# Shaping a minibinder against a nucleotidyltransferase domain

The surface this binder covers runs along a helix of the target and spreads onto neighbouring loops and a strand, presenting a mixture of nonpolar, polar and charged side chains. The target is a polymerase beta nucleotidyltransferase domain-containing protein from Pseudomonadota, and the sequence shown may be one domain of it.

Target sequence: MRALTITNEELAIVKQILQTHIPNLEVWAFGSRVKGNAKPYSDLDLAVITKEPLSLQTHADLVDAFSESDLPWKVDIVDWALLTENFKHVVQSQYMVVQSRK

The binder is an 83-residue minibinder that meets this surface with its first and second helices.

Starting design: SKEHLAAAYRAVSEFYRSYDYFARIKAKSEEQKRELRKLEKKYAPEFYRVGEEYLKNPTEETLAKLLNLLVKIKKEFEEVVSQ

Folding the sequences together gives this model.
């Protein structure tokens, strides 16, 4: 199991925001913070595992919440339903579940 | 369409990245940060409404309205920190 390269306190902030805005959706971390090659200020890359894209309002609420948080780096949110098949394969090759679907 | 929704997502992301840049990097005081937060809260509903208008009727005109509003907001953020 890969370790996510963020502190427990940072992960708690991430989980609280996701639970507040999209409590029923599965969310995966991917990218450098999962691969182990993150730089100190690398983005945290999150994929929201959707069948239909999030509404613009829900996407905006998520971006706003992360922007207002105390996290020391940016959170990049991608929507699974909007990804190309090639990019989905990249994400699927190396990810960690941050929030399970209810 | 998915392409139009992705364009609207990018505009929203740029709005907040711009706000963060000015609030976290350029602001010189807590007063400037509060003014930036006030502008962000003022403009967010209008920005979302214009974005939804684009998605409902995606034309060059509705896209331009969204992008022009973004440019206007970014200029106002810059004006706060230039004081």
């Amino acid at each position: 199991m890969r370790a996510l390269t963020i502190t427990n306190e940072e992960l708690a902030i991430v989980k609280q925001i996701l639970q507040t805005h999209i409590p029923n959706l599965e969310v995966w971390a991917f990218g450098s913070r999962v691969k182990g090659n993150a730089k100190p200020y690398s983005d945290l890359d999150l994929a929201v595992i959707t069948k239909e894209p999030l509404s613009l309002q829900t996407h905006a609420d998520l971006v706003d919440a992360f922007s207002e948080s105390d996290l020391p780096w940016k959170v990049d949110i991608v929507d699974w339903a909007l990804l190309t098949e090639n990019f989905k394969h990249v994400v699927q090759s190396q990810y960690m579940v941050v929030q399970s679907r209810k | 369409s998915k392409e139009h929704l992705a364009a609207a997502y990018r505009a929203v992301s740029e709005f907040y990245r711009s706000y963060d840049y000015f609030a976290r990097i350029k602001a010189k005081s807590e007063e400037q940060k509060r003014e930036l937060r006030k502008l962000e809260k003022k403009y967010a509903p209008e920005f979302y409404r214009v974005g939804e208008e684009y998605l409902k009727n995606p034309t060059e005109e509705t896209l331009a309205k969204l992008l022009n509003l973004l440019v206007k907001i970014k200029k106002e953020f810059e004006e706060v920190v230039s004081q």

All the structures and binding effects described here come from computation, and none has been measured. Each trial makes one or more substitutions in the running best, which at first is the starting design, and is judged against it.

## Trial 1: Y16L+R24L

On the binder's first helix, Tyr16 rests against target Val63 and Asp64, while Arg24 hydrogen-bonds to the backbone of target Ser67 and lies near the like-charged Lys74. What happens when both become leucine?

Predicted binding is greatly reduced, and the pair is dropped. The model cannot place this variant reliably. Losing the aromatic ring, the hydrogen bond or both may be responsible.

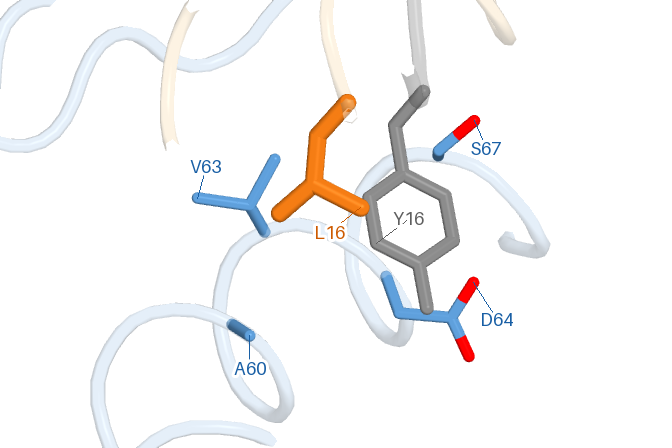
Y16L beside target Ala60, Val63, Asp64 and Ser67, with the old side chain gray, the new one orange and the target's residues blue. Dashes in these pictures mark polar contacts in a single prediction; the description keeps to bonds found in a majority of the models.

## Trial 2: L5A+E52D

Binder Leu5, early in the first helix, nestles against target Pro53 and Leu82. Binder Glu52, on the second helix, only grazes target Leu56 and Gln57. How does shortening both side chains affect the design?

Computed binding goes down sharply, so neither substitution is kept. No dependable bound arrangement emerges. Leu5 has more contact to lose, which makes it the likelier cause, though the pair does not isolate it.

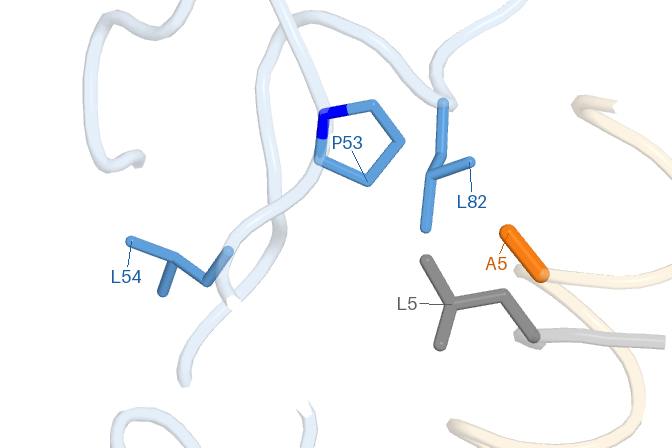
L5A with target Pro53, Leu54 and Leu82.

## Trial 3: Y16R

Binder Tyr16 lies over target Val63 and the acidic Asp64. What does a positively charged arginine do in its place?

Predicted affinity decreases, and tyrosine stays. The variant's position on the target is too uncertain for contacts to be read, but a flexible, charged chain probably covers the valine less well than a flat ring.

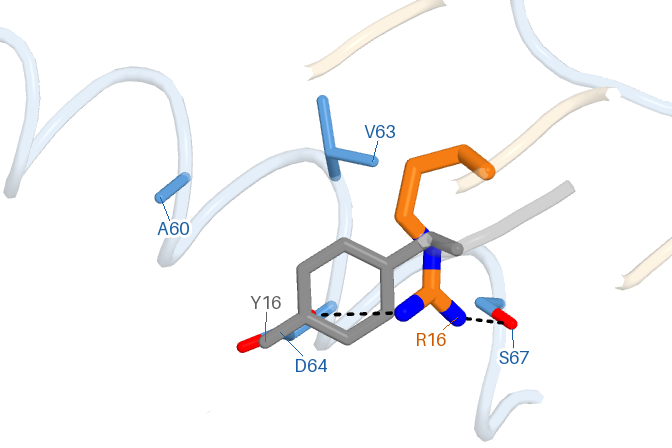
Y16R near target Ala60, Val63, Asp64 and Ser67.

## Trial 4: E40K

Glu40, on the binder's second helix, sits close to target Asp64 and Glu68, which share its negative charge. What follows from a lysine here?

Predicted binding is greatly improved, and E40K joins the running best. Lys40 forms salt bridges with both acids and a hydrogen bond to target Ser67. Elsewhere, binder Val12 gains contact with target His59. The gain is probably large because one substitution both removes a repulsion and supplies an attraction.

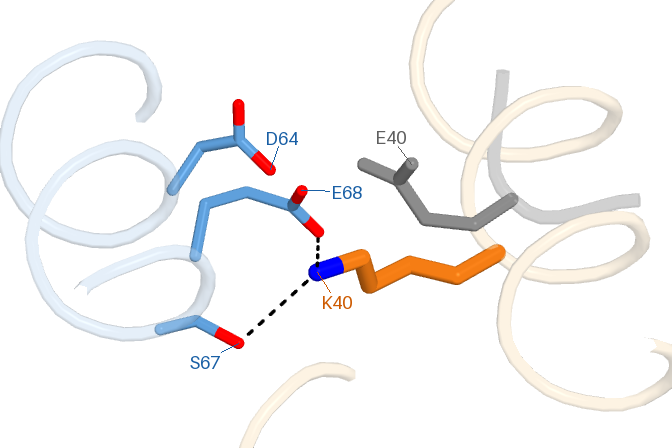
E40K with target Asp64, Ser67 and Glu68.

## Trial 5: A8V+Y16R

Binder Ala8 touches target Leu56 from the first helix. Binder Tyr16 now lies against target Val63, Asp64 and Ser67 and hydrogen-bonds to Asp64. How do valine and arginine fare at these positions?

The variant is less likely to bind, by the model, and is set aside. Val8 still touches Leu56, and Arg16 contacts Val63 and forms salt bridges with target Asp64 and Glu68. Binder Arg24 gains a hydrogen bond to the Ser67 backbone, while Lys40 loses its bond to that residue. Together with trial 3, this suggests that added charge pairs do not make up for the ring, although Val8 may contribute.

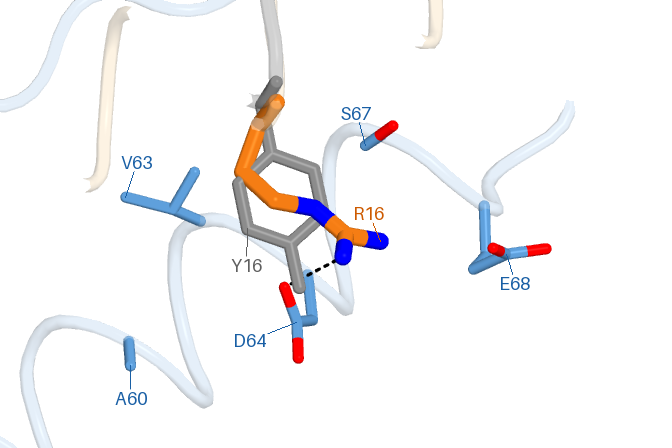
Y16R among target Ala60, Val63, Asp64, Ser67 and Glu68.

## Trial 6: R17A

Arg17, on the binder's first helix, holds its positive charge near that of target Lys74. Does trimming it to alanine matter?

Predicted binding is essentially unchanged, and Arg17 remains. Ala17 makes only glancing contact with Lys74. Any repulsion between the two long, flexible side chains may have been too mild for its removal to count.

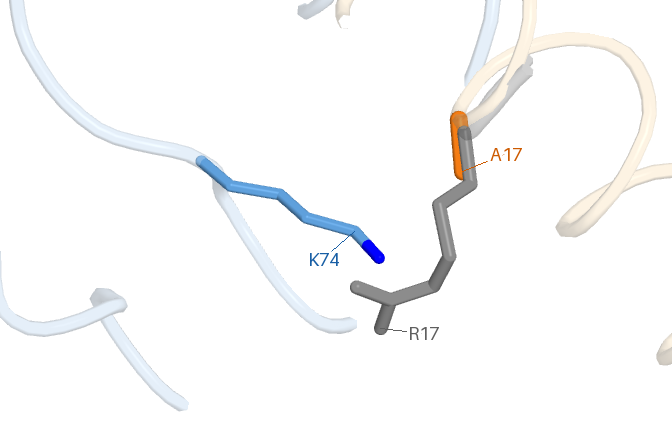
R17A next to target Lys74.

## Trial 7: E52V

In the running best, binder Glu52 leans on target Leu56. What comes of putting a nonpolar valine there?

Computed binding holds about level, so the substitution is not adopted. Val52 hardly reaches Leu56, and binder Tyr48 loses contact with target Ala60. Valine matches leucine chemically but seems too short to profit from it here.

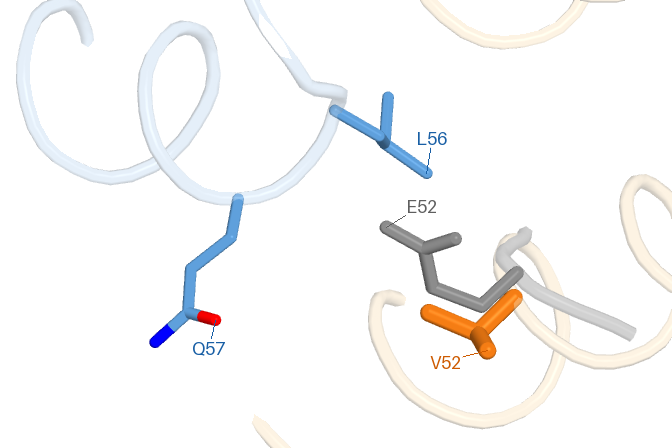
E52V with target Leu56 and Gln57.

## Trial 8: K2S

At the start of the binder's first helix, Lys2 hydrogen-bonds to the backbone of target Ala81 and lies along Leu82. How does the design respond to serine?

Predicted affinity stays about the same, and Lys2 is retained. Ser2 lacks the hydrogen bond and merely brushes Leu82. Contacts at the rim of an interface compete with water, which may explain why these are worth little.

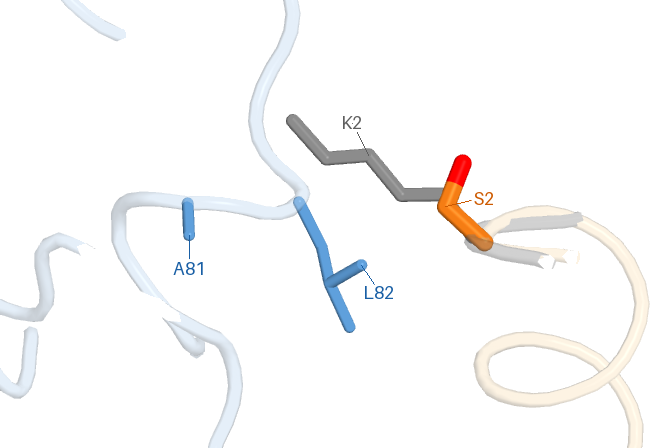
K2S beside target Ala81 and Leu82.

## Trial 9: Y19S

Tyr19, on the binder's first helix, has only a faint contact with target Ser67. What if it shrinks to serine?

Predicted binding is reduced, and the running best keeps its tyrosine. Ser19 has no lasting contact with the target, and binder Tyr16 loses both its hydrogen bond to target Asp64 and its contact with Ser67. Tyr19, about one helical turn away, may help hold that ring in position.

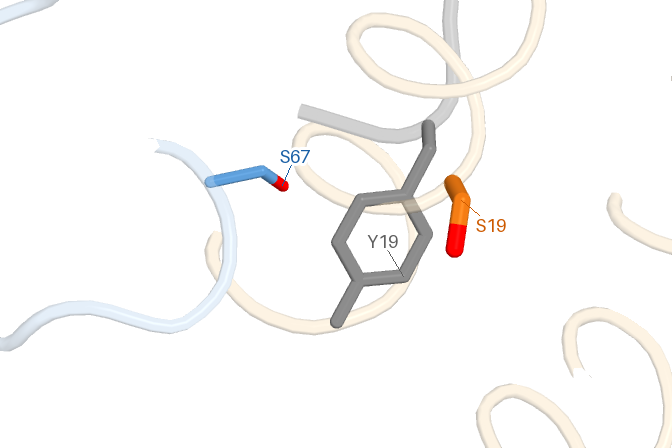
Y19S with target Ser67.

## Trial 10: Y16F+R17D

Binder Tyr16 covers target Val63, Asp64 and Ser67 and hydrogen-bonds to Asp64, while binder Arg17 is near target Lys74. What is the effect of removing the tyrosine's hydroxyl and reversing its neighbour's charge?

Computed binding goes down steeply, and the pair is discarded. There is no trustworthy model of this complex to inspect. Phenylalanine cannot make the hydroxyl's hydrogen bond, and aspartate tends to destabilize the middle of a helix, so either substitution could be at fault.

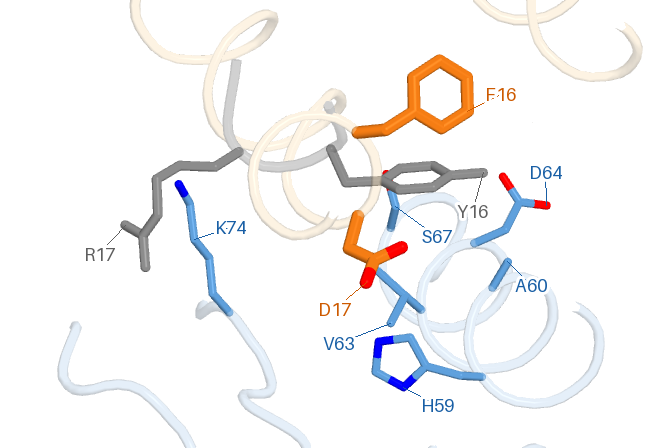
Y16F+R17D laid onto the earlier design's pose, with target His59, Ala60, Val63, Asp64, Ser67 and Lys74.

## Trial 11: Y48L

Tyr48, on the binder's second helix, sits against target Ala60. How does the smaller, wholly nonpolar leucine compare?

Predicted affinity increases markedly, and Y48L is carried forward with E40K. Leu48 settles against target Leu56 and Gln57. Around target Ser67, binder Asp20 gains contact, Tyr16 loses it, and Lys40 gives up its hydrogen bond. Leucine plausibly fits this end of the target helix more snugly than the bulky ring does.

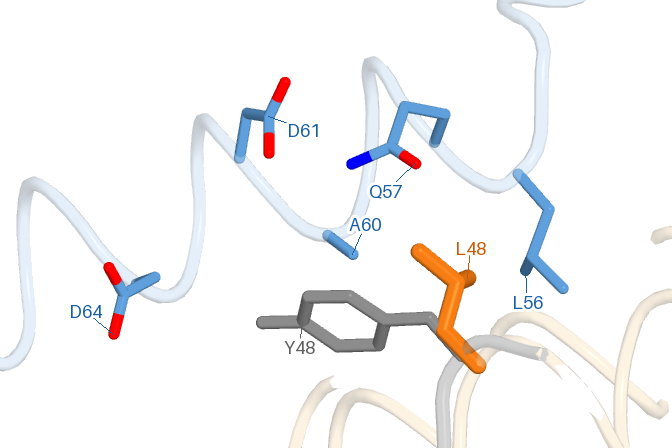
Y48L among target Leu56, Gln57, Ala60, Asp61 and Asp64.

## Trial 12: A8G+S13D

On the binder's first helix, Ala8 touches target Leu56 and Ser13 hydrogen-bonds to target His59. Where do glycine and aspartate take the design?

It is more likely to bind, by the model, and both substitutions enter the running best. Gly8 scarcely meets Leu56, but binder Leu5 now reaches it, among other shifts in packing. Asp13 keeps the bond to His59 despite lying near the like-charged target Asp76. A carboxylate may be a better partner for histidine, or glycine may let the helix settle differently, and this trial cannot separate the two.

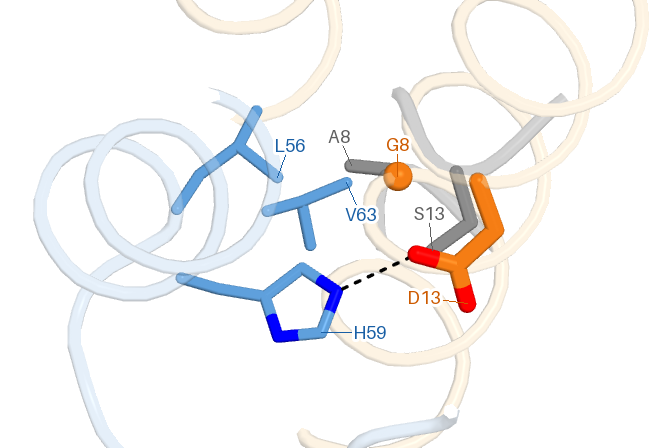
A8G+S13D with target Leu56, His59 and Val63.

## Trial 13: D13Y

Binder Asp13 bonds to target His59, with the negative charge of target Asp76 close by. What does a large, uncharged tyrosine do at this spot?

Predicted binding is strongly reduced, so Asp13 stays. Tyr13 contacts target His59, Val63, Asp76 and Ile77 and hydrogen-bonds to Asp76 and the Ile77 backbone. These plentiful contacts do not explain the loss. The missing hydrogen bond to His59, which both serine and aspartate make, or crowding by the ring might.

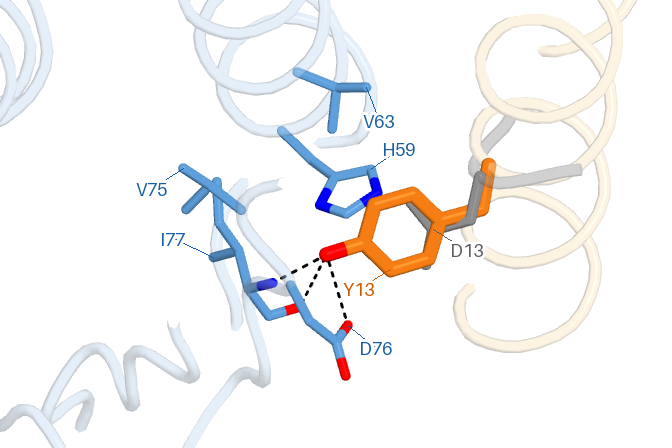
D13Y amid target His59, Val63, Val75, Asp76 and Ile77.

## Trial 14: R17L+K40F

Binder Arg17 now forms a salt bridge with target Asp43 and lies against Lys74, while binder Lys40 pairs with target Asp64 and Glu68. What happens when both turn nonpolar?

Predicted affinity decreases greatly, and neither substitution is taken. Leu17 still touches Lys74, but Phe40 only skims Asp64, and the salt bridges at both positions are gone. Binder Lys2 and Leu5 also lose packing. Trial 4 points toward the loss of Lys40, although Arg17 may share in the effect.

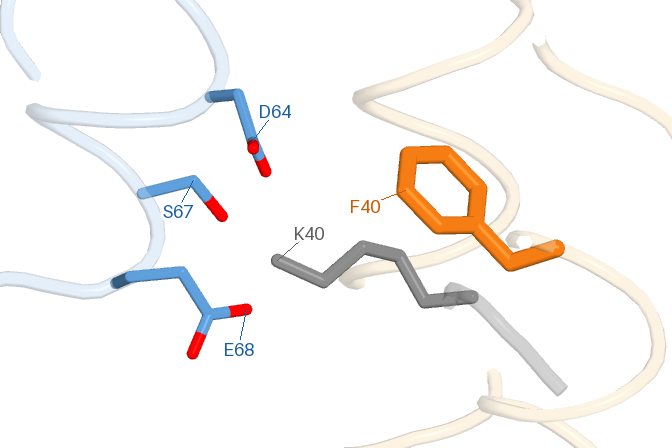
K40F with target Asp64, Ser67 and Glu68.

## Trial 15: Y9F+R37P

Tyr9, on the binder's first helix, lies among target Leu56, His59, Asp79 and Leu82 and hydrogen-bonds to Asp79 and the Leu54 backbone. On the second helix, Arg37 forms a salt bridge with target Glu68. What do phenylalanine and proline change?

Computed binding is about the same, and the running best stands. Phe9 loses the hydrogen bonds but keeps the packing and extends it to target Leu54 and Ser55. Pro37 makes no stable contact, while binder Arg24 gains bonds to the backbone of target Ser67 and Ser69. The ring may matter more than its hydroxyl, or gains and losses may cancel.

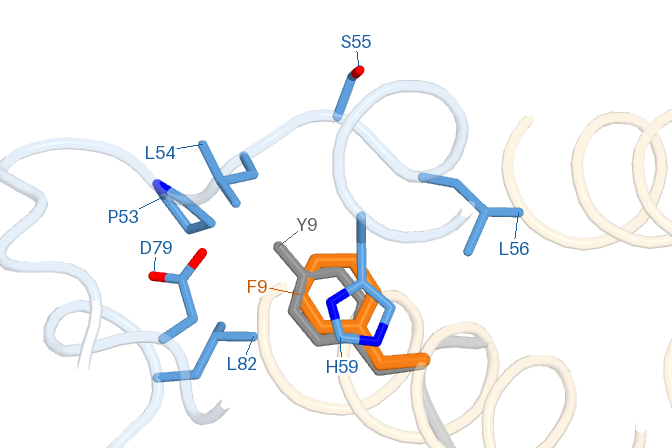
Y9F among target Pro53, Leu54, Ser55, Leu56, His59, Asp79 and Leu82.

## Trial 16: R17P+E52D

Binder Arg17 pairs with target Asp43 and rests on Lys74, whereas binder Glu52 is just within reach of target Leu56 and Gln57. How do proline and aspartate serve here?

The variant is far less likely to bind, by the model, and is dropped. Pro17 has only slight contact with Lys74, as does Asp52 with Leu56. The Asp43 salt bridge disappears, along with the hydrogen bond from binder Tyr16 to target Asp64. Proline in the middle of the main binding helix probably distorts it, though E52D is never tested alone.

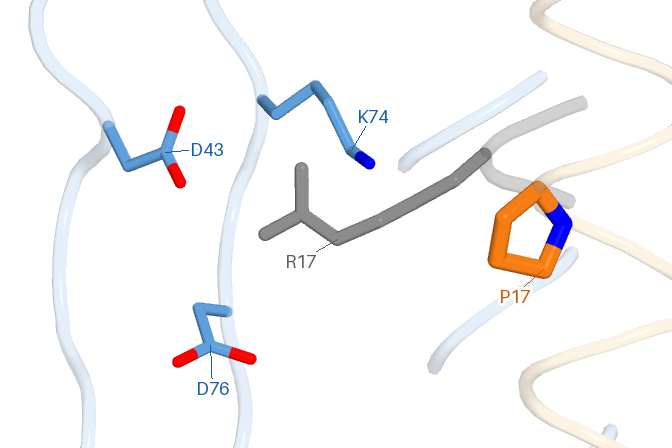
R17P with target Asp43, Lys74 and Asp76.

## Trial 17: V12Q

Val12, on the binder's first helix, fits against target Leu56 and Ala60. Does a longer, polar glutamine make a difference?

Predicted binding is effectively unchanged, and valine is kept. Gln12 touches the same residues, presumably because its methylene groups can stand in for valine's nonpolar surface.

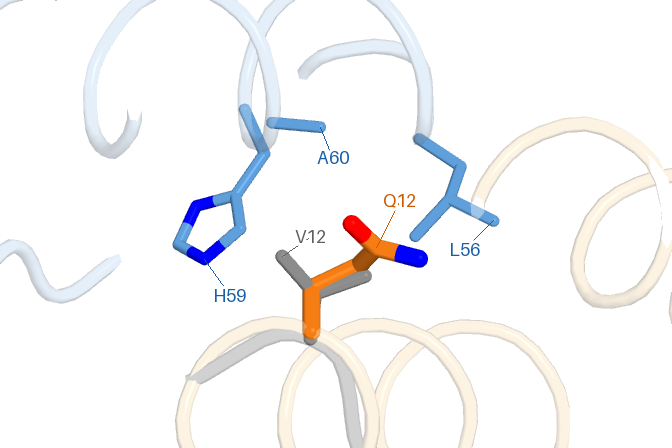
V12Q beside target Leu56, His59 and Ala60.

## Trial 18: K2P

Binder Lys2 now touches target Pro53 and Leu82 and hydrogen-bonds to the Ala81 backbone. What does proline do at this position?

Predicted affinity hardly moves, so lysine remains. Pro2 retains just a light touch on Leu82. As with K2S, the lysine's contacts appear dispensable, and proline is generally easier to accommodate in a helix's first turn than in its middle.

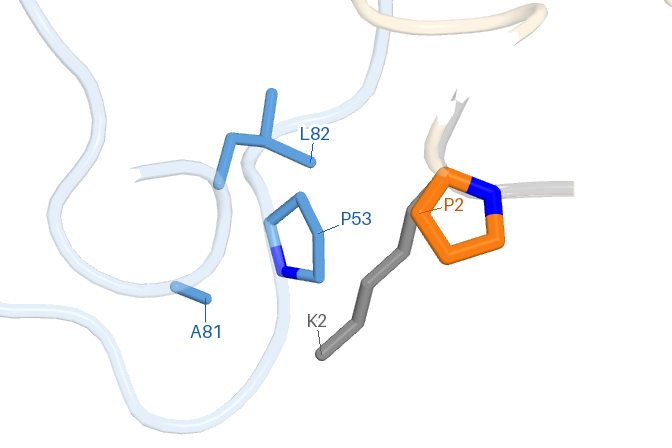
K2P with target Pro53, Ala81 and Leu82.

## Trial 19: R37K

Binder Arg37 forms a salt bridge with target Glu68. How does lysine perform in its place?

Computed binding stays roughly where it is, and the substitution is not carried forward. Lys37 makes the same salt bridge, binder Arg24 gains a bond to the backbone of target Ser69, and binder Tyr16 loses contact with target Ser67. Either positive side chain seems adequate, and trial 15 suggests that this bridge is not essential.

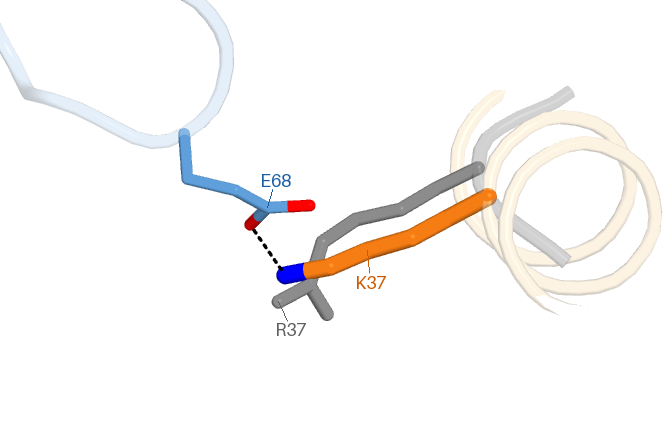
R37K next to target Glu68.

## The overall best design

The best design carries A8G+S13D+E40K+Y48L. Its predicted binding is greatly improved over the start, and its interface is modelled with confidence.

Final sequence: SKEHLAAGYRAVDEFYRSYDYFARIKAKSEEQKRELRKLKKKYAPEFLRVGEEYLKNPTEETLAKLLNLLVKIKKEFEEVVSQ

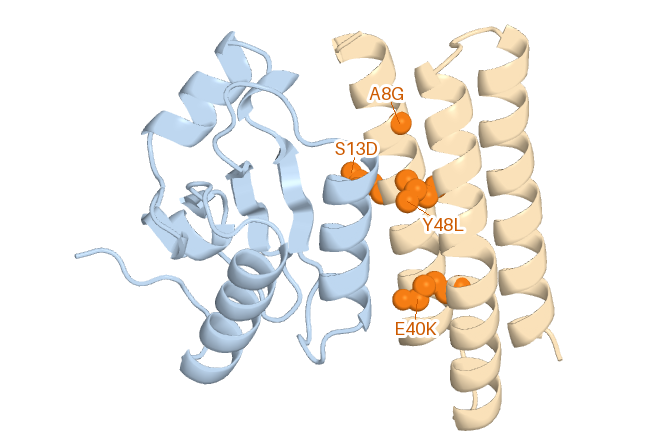
The whole final complex, with the target pale blue, the binder pale orange and the side chains that differ from the start as orange spheres.

## What this target wants from a binder

The predictions most clearly favor a positive side chain at binder position 40, facing target Asp64 and Glu68, and a leucine at position 48, against target Leu56, Gln57 and Ala60.

Along the binder's first helix, they favor Tyr16 over target Val63 and Asp64, apparently supported by Tyr19, and a small hydrogen-bonding residue at position 13 for target His59, with Asp13 alongside Gly8 the best combination tried. Binder Leu5 and an aromatic ring at position 9 cover the nonpolar patch around target Pro53, Leu56 and Leu82, though the evidence for each comes from paired substitutions. Salt bridges from binder Arg17, Asp20 and Arg37 to target Asp43, Lys74 and Glu68, respectively, round out the modelled interface. Binder positions 2, 12 and 37 tolerate the replacements tried, and position 52 accepts valine.

The predictions disfavor glutamate at binder position 40, arginine at 16, serine at 19 and a bulky ring at 13. With less certainty, because other substitutions accompany them, they also argue against a nonpolar residue at 40, a shortened side chain at 5 and proline in the middle of the first helix.